Target, bacterial small ribosomal subunit protein uS4: MALGEKQKLKFIYGVLEKQFRGYYHEAGRRRGITGDIMLQLLETRLDNVCYRLGFGNTRQAARQLVNHGHVLVNGKKVDIASYQVRSGDTIQIGSRASSQQLGLRMLDLTQSVPLQDWLTLDREKMEGTVARLPETEDLDSPVNLQLIVELYSR

Starting minibinder, 63 residues: QSEWTEEELRVAFEGALDVIERALSGDDDDDDDPFDVPEDDDDAEIDIQEALAILEEFLRQLQ

In silico complex, binder last:
């Protein structure tokens, strides 16, 4: 059912209705397949990128890491979980002792998780780089995106 | 047809609890809006209703 697919995607990424609807509308403005673009926008959230880099062992842990100010983007603190990363962005754990301890623990817990091809990670520096934005081929949708697009098009 | 794997349902259950907690506290840590999305008064109700539906599905799976 289309509603079940929407709920699944929203709660996997931890995104509420206002922002999720925003991703639908922005994806519709862009050229391309709306569902694929929605997934790309969800994947480029700072909290999700931190999760993919292994800075949090769940997306919820990664969101808390960001919200509590433990993450720097290009050397500047960014505490907005929904921040949209760009190609070339450097994402690192901050220098405070509490941030470093969290980062060391999380990277140890996630050391066996494979890294996505569009990201790079320097574990010693606790520093990742968005080498490029993800393409459709990089992403494996957990849901039927077309059903979600149809739900919103009514 | 979407069947929930056990892991997917567990993740969604935890997310649903988080949504309810954020809605009850009034804390909005997702308030950055780079696309200037209009506020809709029904958004919070939609989020809570959808979270409750996930919790119901989790409970059905436990029997």
């Amino acid at each position: 059912m289309a509603l079940g697919e929407k709920q699944k995607l929203k709660f996997i990424y931890g995104v509420l209705e206002k922002q999720f609807r925003g991703y639908y509308h922005e994806a519709g403005r862009r050229r391309g397949i709306t569902g694929d673009i929605m997934l790309q926008l969800l994947e480029t959230r700072l909290d999700n990128v931190c999760y993919r880099l292994g800075f949090g062992n769940t997306r919820q842990a990664a969101r808390q890491l960001v919200n509590h100010g433990h993450v720097l983007v290009n050397g500047k603190k960014v505490d907005i979980a929904s921040y949209q990363v760009r190609s070339g962005d450097t994402i690192q754990i901050g220098s405070r002792a509490s941030s470093q301890q969290l980062g060391l623990r999380m990277l140890d817990l996630t050391q066996s998780v494979p890294l996505q091809d569009w990201l790079t990670l320097d574990r010693e520096k606790m520093e990742g780089t968005v080498a490029r934005l993800p393409e459709t081929e990089d992403l494996d949708s957990p849901v039927n995106l077309q059903l979600i697009v149809e739900l919103y098009s009514r | 047809q979407s069947e929930w794997t056990e892991e997917e349902l567990r993740v969604a259950f935890e997310g649903a609890l988080d949504v309810i907690e954020r809605a009850l506290s009034g804390d909005d840590d997702d308030d950055d809006d780079p696309f200037d999305v209009p506020e809709d008064d029904d958004d919070a109700e939609i989020d809570i209703q959808e979270a409750l539906a996930i919790l119901e599905e989790f409970l059905r799976q436990l029997q």

The site is largely helical and rich in positive charge. The binder's two helices meet a hydrophobic patch at target Phe11 and Leu16, flanked by Lys8, Lys10 and Arg63, while its long acidic loop runs past target Lys18, Gln19, Arg21 and Tyr23. All structures and mutation effects here are computed predictions, not measurements. Mutations are always in the binder, and the parent sequence is the best design so far.

## Candidate 1: position 15

Problem: What does p.Gly15Asn do in the first helix?

Solution: Predicted affinity rises. Gly15 only grazes target Phe11 and Gln60, whereas Asn15 hydrogen-bonds to the backbone of target Phe11 and Ile12 and rests against Gly14. The amide probably anchors the helix, and binder Ala16 now meets target Phe11 too. This becomes the parent sequence.

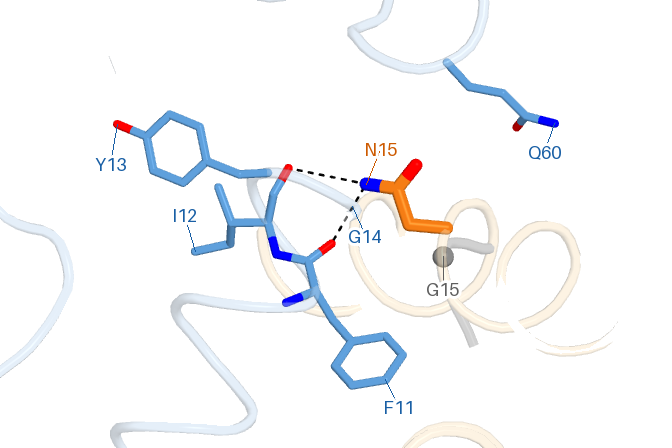
p.Gly15Asn near target Phe11, Ile12 and Gly14, with the old side chain gray, the new one orange and target residues blue. The close-ups each come from a single predicted structure, whose polar contacts are dashed; the text goes by what most predictions agree on, which may be fewer bonds.

## Candidate 2: both helices

Problem: How do p.Glu8Lys and p.Ala51Val fare together?

Solution: Predicted affinity falls sharply, and no binding mode is reliable. In the parent sequence, Glu8 forms a salt bridge with target Lys8, and Ala51 lies against target Phe11. Charge repulsion or crowding could be responsible. Neither mutation is kept.

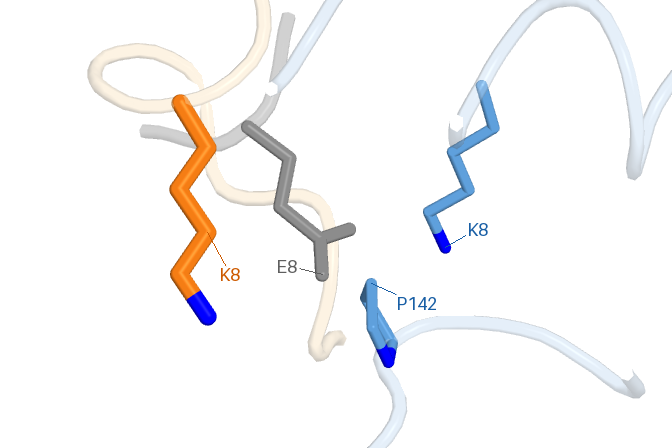
p.Glu8Lys near target Lys8, with the variant laid onto the earlier design's pose.

## Candidate 3: position 18

Problem: What follows from p.Asp18Ser in the first helix?

Solution: Predicted affinity is essentially unchanged. Both side chains lie against target Gln60, so the charge seems dispensable here. Binder Val11 picks up a contact with target Ile12, but the parent sequence stays.

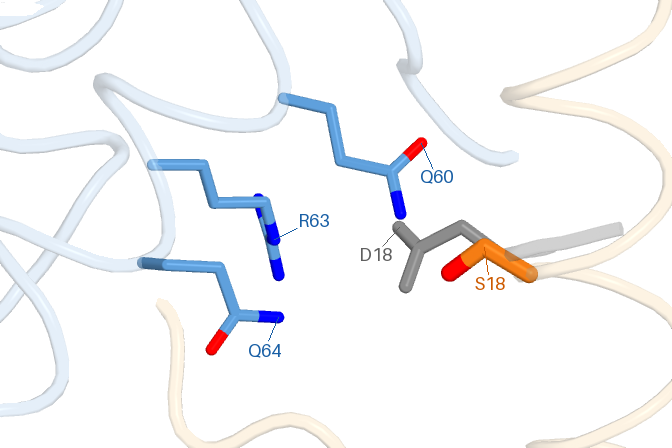
p.Asp18Ser beside target Gln60, Arg63 and Gln64.

## Candidate 4: loop and second helix

Problem: What happens with p.Asp31Glu, p.Val37Trp and p.Asp47Glu?

Solution: The set is predicted to impair binding severely, leaving the binder's placement uncertain. Asp31 has no stable partner, but Val37 sits against target Lys18 and Gly22, and Asp47 pairs with target Lys10 while hydrogen-bonding to the Glu17 backbone. Larger side chains may not fit these two sites. All three are dropped.

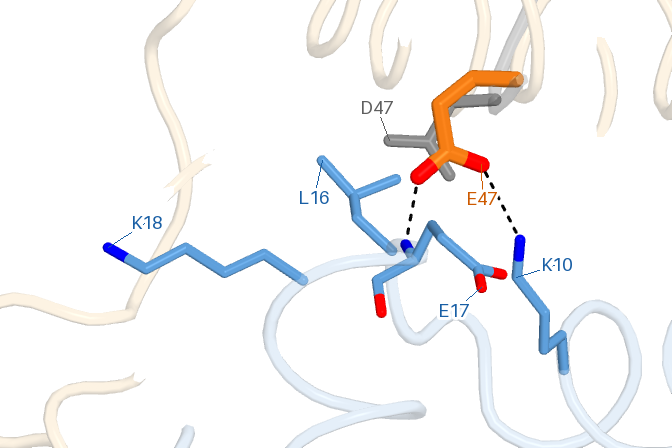
p.Asp47Glu among target Lys10, Leu16, Glu17 and Lys18.

## Candidate 5: first helix and loop

Problem: Where do p.Glu8Lys, p.Asp32Phe and p.Val37Met lead?

Solution: Predicted affinity falls, without a trustworthy pose. Glu8's bridge to target Lys8 is again forfeited, and bulkier residues replace Asp32, by target Ile80, and Val37, by target Lys18 and Gly22. Any could contribute, and the parent sequence stands.

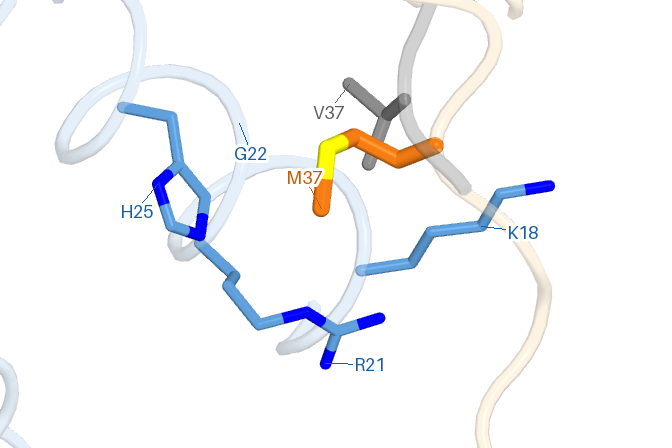
p.Val37Met near target Lys18, Arg21, Gly22 and His25.

## Candidate 6: position 15

Problem: How does p.Asn15Asp compare with the parent sequence?

Solution: It is predicted to impair binding. The hydrogen bonds to the backbone of target Phe11 and Ile12 vanish, and Asp15 only brushes target Gln60. Aspartate resembles asparagine in shape but, like glycine, has no side-chain donor for backbone carbonyls, which probably explains the difference. Asn15 stays.

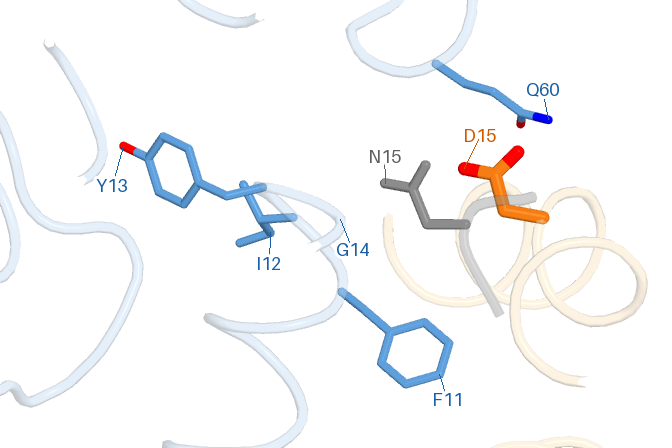
p.Asn15Asp near target Phe11, Ile12, Gly14 and Gln60.

## Candidate 7: positions 19 and 39

Problem: What is the effect of p.Val19Ile with p.Glu39Ala?

Solution: The pair is predicted to improve binding. In the first helix, Ile19 retains valine's contacts with target Phe11 and Leu16 and also reaches Gly14. In the loop, Ala39 still touches target Lys18 but gives up the salt bridge. Fuller hydrophobic packing may outweigh that loss, though neither mutation is tested alone. Both carry forward.

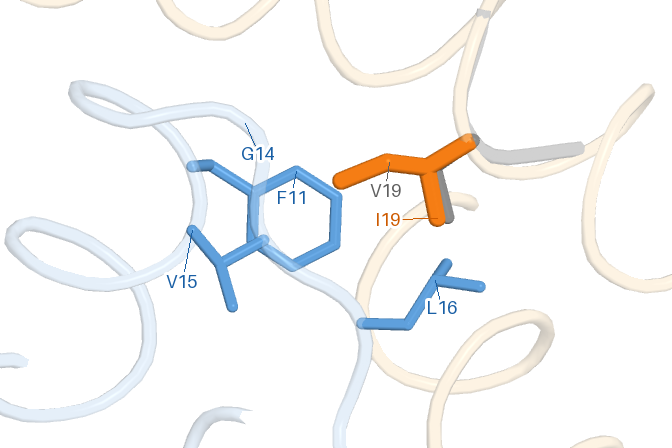
p.Val19Ile against target Phe11, Gly14 and Leu16.

## Candidate 8: positions 19 and 54

Problem: What comes of p.Ile19Tyr and p.Ile54Lys?

Solution: Predicted affinity falls. Tyr19 adds target Lys10 to its neighbours, and Lys54 still touches target Phe11, but the binder's N-terminus loses contacts with target Gly4, Gln7 and Lys8. The ring may shift the binder, or lysine may suit the hydrophobic patch poorly. Both isoleucines remain.

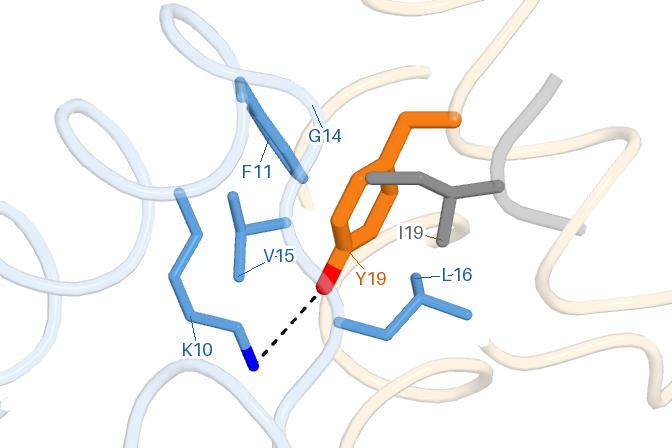
p.Ile19Tyr near target Lys10, Phe11, Gly14 and Leu16.

## Candidate 9: positions 8 and 47

Problem: How does the design respond to p.Glu8Asp and p.Asp47Val?

Solution: Predicted affinity falls steeply, and the complex cannot be modelled with confidence. Glu8 spans target Lys8 and Ile12, which a shorter acid may not manage. Valine's side chain can reproduce neither Asp47's bridge to target Lys10 nor its bond to the Glu17 backbone. Both are discarded.

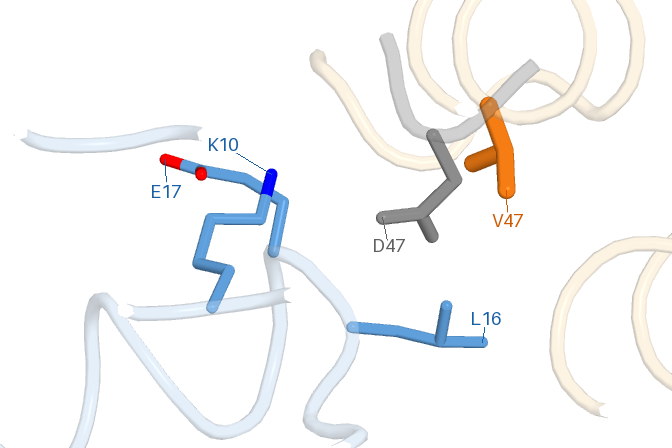
p.Asp47Val beside target Lys10, Leu16 and Glu17.

## Candidate 10: positions 35 and 47

Problem: What do p.Phe35Ile and p.Asp47Asn bring?

Solution: Together they are predicted to impair binding. Ile35 in the loop adds target Gly22 and Leu41 to its contacts with Tyr23 and Glu26. Asn47 preserves the hydrogen bond to the target Glu17 backbone but loses the bridge to Lys10, a plausible though unisolated cause. The parent sequence is retained.

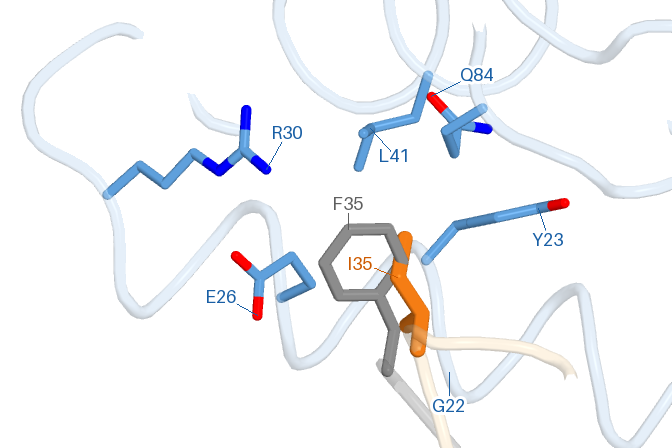
p.Phe35Ile among target Gly22, Tyr23, Glu26 and Leu41.

## Candidate 11: positions 11 and 29

Problem: What results from p.Val11Ile and p.Asp29Pro?

Solution: Predicted affinity rises. Ile11, like valine, only skims target Phe11 and Ile12. Pro29 surrenders a salt bridge to target Arg63 and a hydrogen bond to Asn67, while binder Asp18 now pairs with that arginine. The contacts do not clearly explain the gain, although proline may stiffen the loop. Both join the parent sequence.

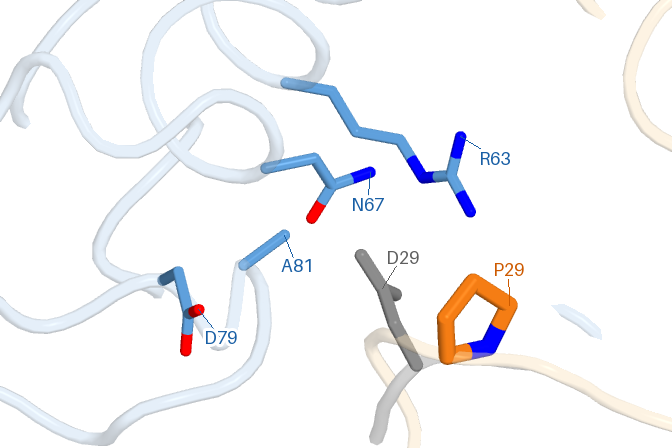
p.Asp29Pro near target Arg63, Asn67, Asp79 and Ala81.

## Candidate 12: N-terminus and helices

Problem: How do p.Ser2Val, p.Glu21Arg and p.Ile46Glu combine?

Solution: Predicted affinity falls. Val2 settles against target Gly4, Glu5 and Lys8, where serine has no lasting contact, and position 21 stays unengaged. Glu46 gains a bridge to target Lys6 but puts negative charge beside target Glu17, which may cost more. None is adopted.

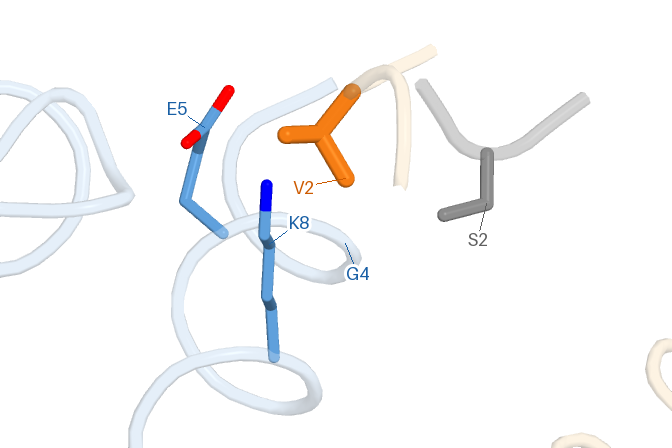
p.Ser2Val near target Gly4, Glu5 and Lys8, with the old binder laid onto the new pose.

## Candidate 13: N-terminus and loop

Problem: What about p.Ser2Val with p.Glu3His and p.Phe35Leu?

Solution: This combination is predicted to improve binding. Val2 again covers target Gly4, Glu5 and Lys8. His3 preserves a backbone hydrogen bond to target Lys8, and Leu35 still lies on target Tyr23 and Glu26, although the loop sheds polar contacts with target Lys18 and Gln19. Valine's packing may help, but it also appears in candidate 12, so credit stays with the group. All three are kept.

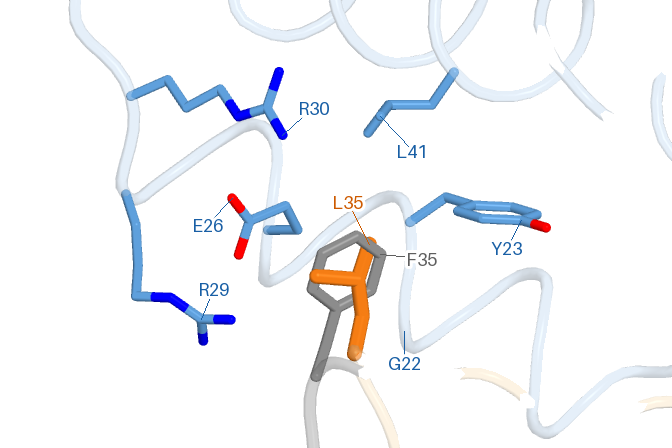
p.Phe35Leu beside target Tyr23 and Glu26.

## Candidate 14: first helix and loop

Problem: What changes with p.Ala12Gly, p.Glu14Lys and p.Asp31Gly?

Solution: A large fall in predicted affinity follows. Gly12 largely loses alanine's contact with target Phe11, and position 14 remains peripheral. Asp31, which now bridges target Arg45 and Arg63 and bonds to the Ser82 backbone, loses those links as glycine. Binder Asn15 also lets go of target Ile12. These losses probably add up, and the parent sequence holds.

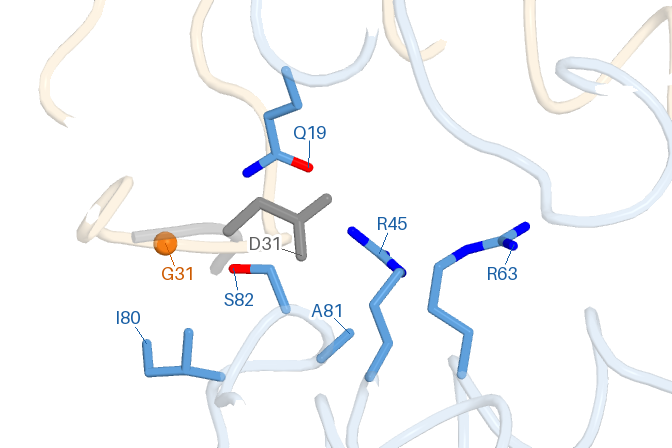
p.Asp31Gly near target Gln19, Arg45, Arg63 and Ser82.

## Candidate 15: both helices

Problem: How do p.Ile19Trp, p.Asp43Asn and p.Glu50Trp perform?

Solution: They are predicted to impair binding greatly, with no dependable pose. Tryptophan may overfill Ile19's place by target Phe11 and Leu16. The other mutations remove the acids that bridge target Arg21 (binder Asp43) and target Lys6 and Lys10 (binder Glu50). None carries forward.

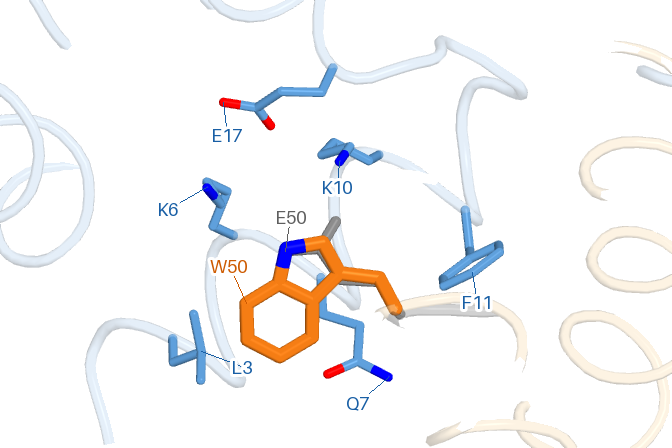
p.Glu50Trp near target Lys6, Gln7, Lys10 and Phe11.

## Candidate 16: N-terminus and helices

Problem: What is the outcome of p.Trp4Gln, p.Glu14Leu and p.Ile46Gln?

Solution: Predicted affinity falls markedly. Gln4 loses tryptophan's hold on target Lys8, and binder Val2 comes away too. Leu14 remains marginal, and Gln46 still touches target Glu17. Release of the N-terminus is the likeliest explanation, though it is not isolated. The parent sequence is unchanged.

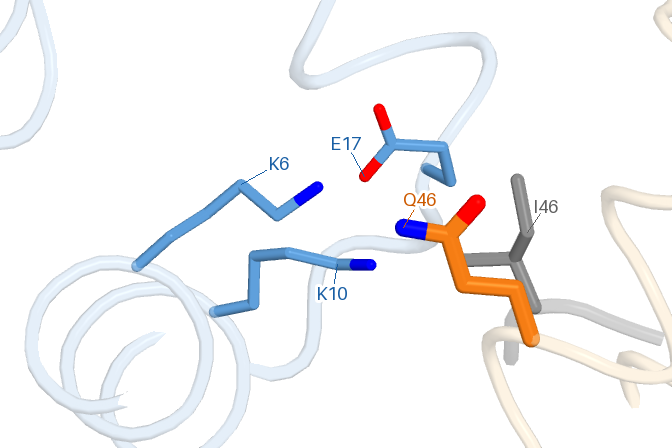
p.Ile46Gln near target Lys6, Lys10 and Glu17.

## Candidate 17: the acidic loop

Problem: What do p.Asp32Gly, p.Asp36Ala and p.Asp40Glu do?

Solution: Predicted affinity rises. Gly32 leaves target Ile80 and Ser82, and Ala36 gives up a bridge to target Lys18. The longer Glu40, however, forms a salt bridge with target Arg21, which aspartate only grazes. Binder Pro29 and Asp30 gain contacts with target Leu16 and Gln19 respectively, suggesting that the loop resettles. All three are accepted.

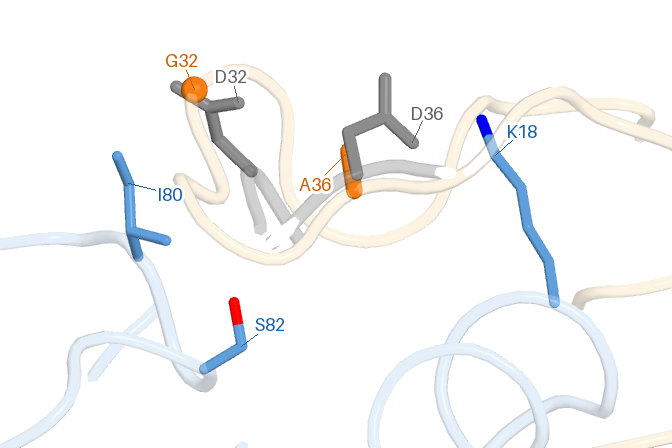
p.Asp32Gly and p.Asp36Ala near target Lys18, Ile80 and Ser82.

## What this target favors

Candidate 17 is the best overall, with a confidently modelled interface and much higher predicted affinity than the starting design.

Final sequence: QVHWTEEELRIAFENALDIIERALSGDDPDDGDPLAVPAEDDDAEIDIQEALAILEEFLRQLQ

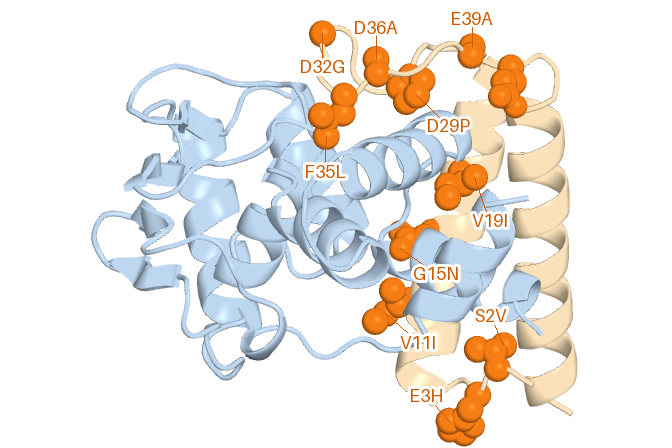
The whole final complex, with the target pale blue, the binder pale orange and side chains that differ from the start as orange spheres.

The predictions favor compact hydrophobic residues around target Phe11 and Leu16: binder Ala12, Ala16, Ile19, Ala51 and Ile54. Beside them, the best-supported preference is for Asn15, whose amide bonds to the target backbone.

The remaining preferences rest on grouped mutations. They favor acids facing the target's basic residues: binder Glu8 at Lys8, Asp47 at Lys10, Glu50 at Lys6 and Lys10, and Glu40 and Asp43 at Arg21. Binder Val2 and Trp4 supply packing at target Lys8, as do Leu35 at target Tyr23 and Val37 at target Lys18 and Gly22. Some binder acids, including Asp18 and several in the loop, appear expendable.

The predictions argue against aspartate at binder position 15, aromatic rings at 19, larger residues at 37, stripping side chains from 12 and 31 together, and replacing Trp4 or the acids at 8, 43, 47 and 50.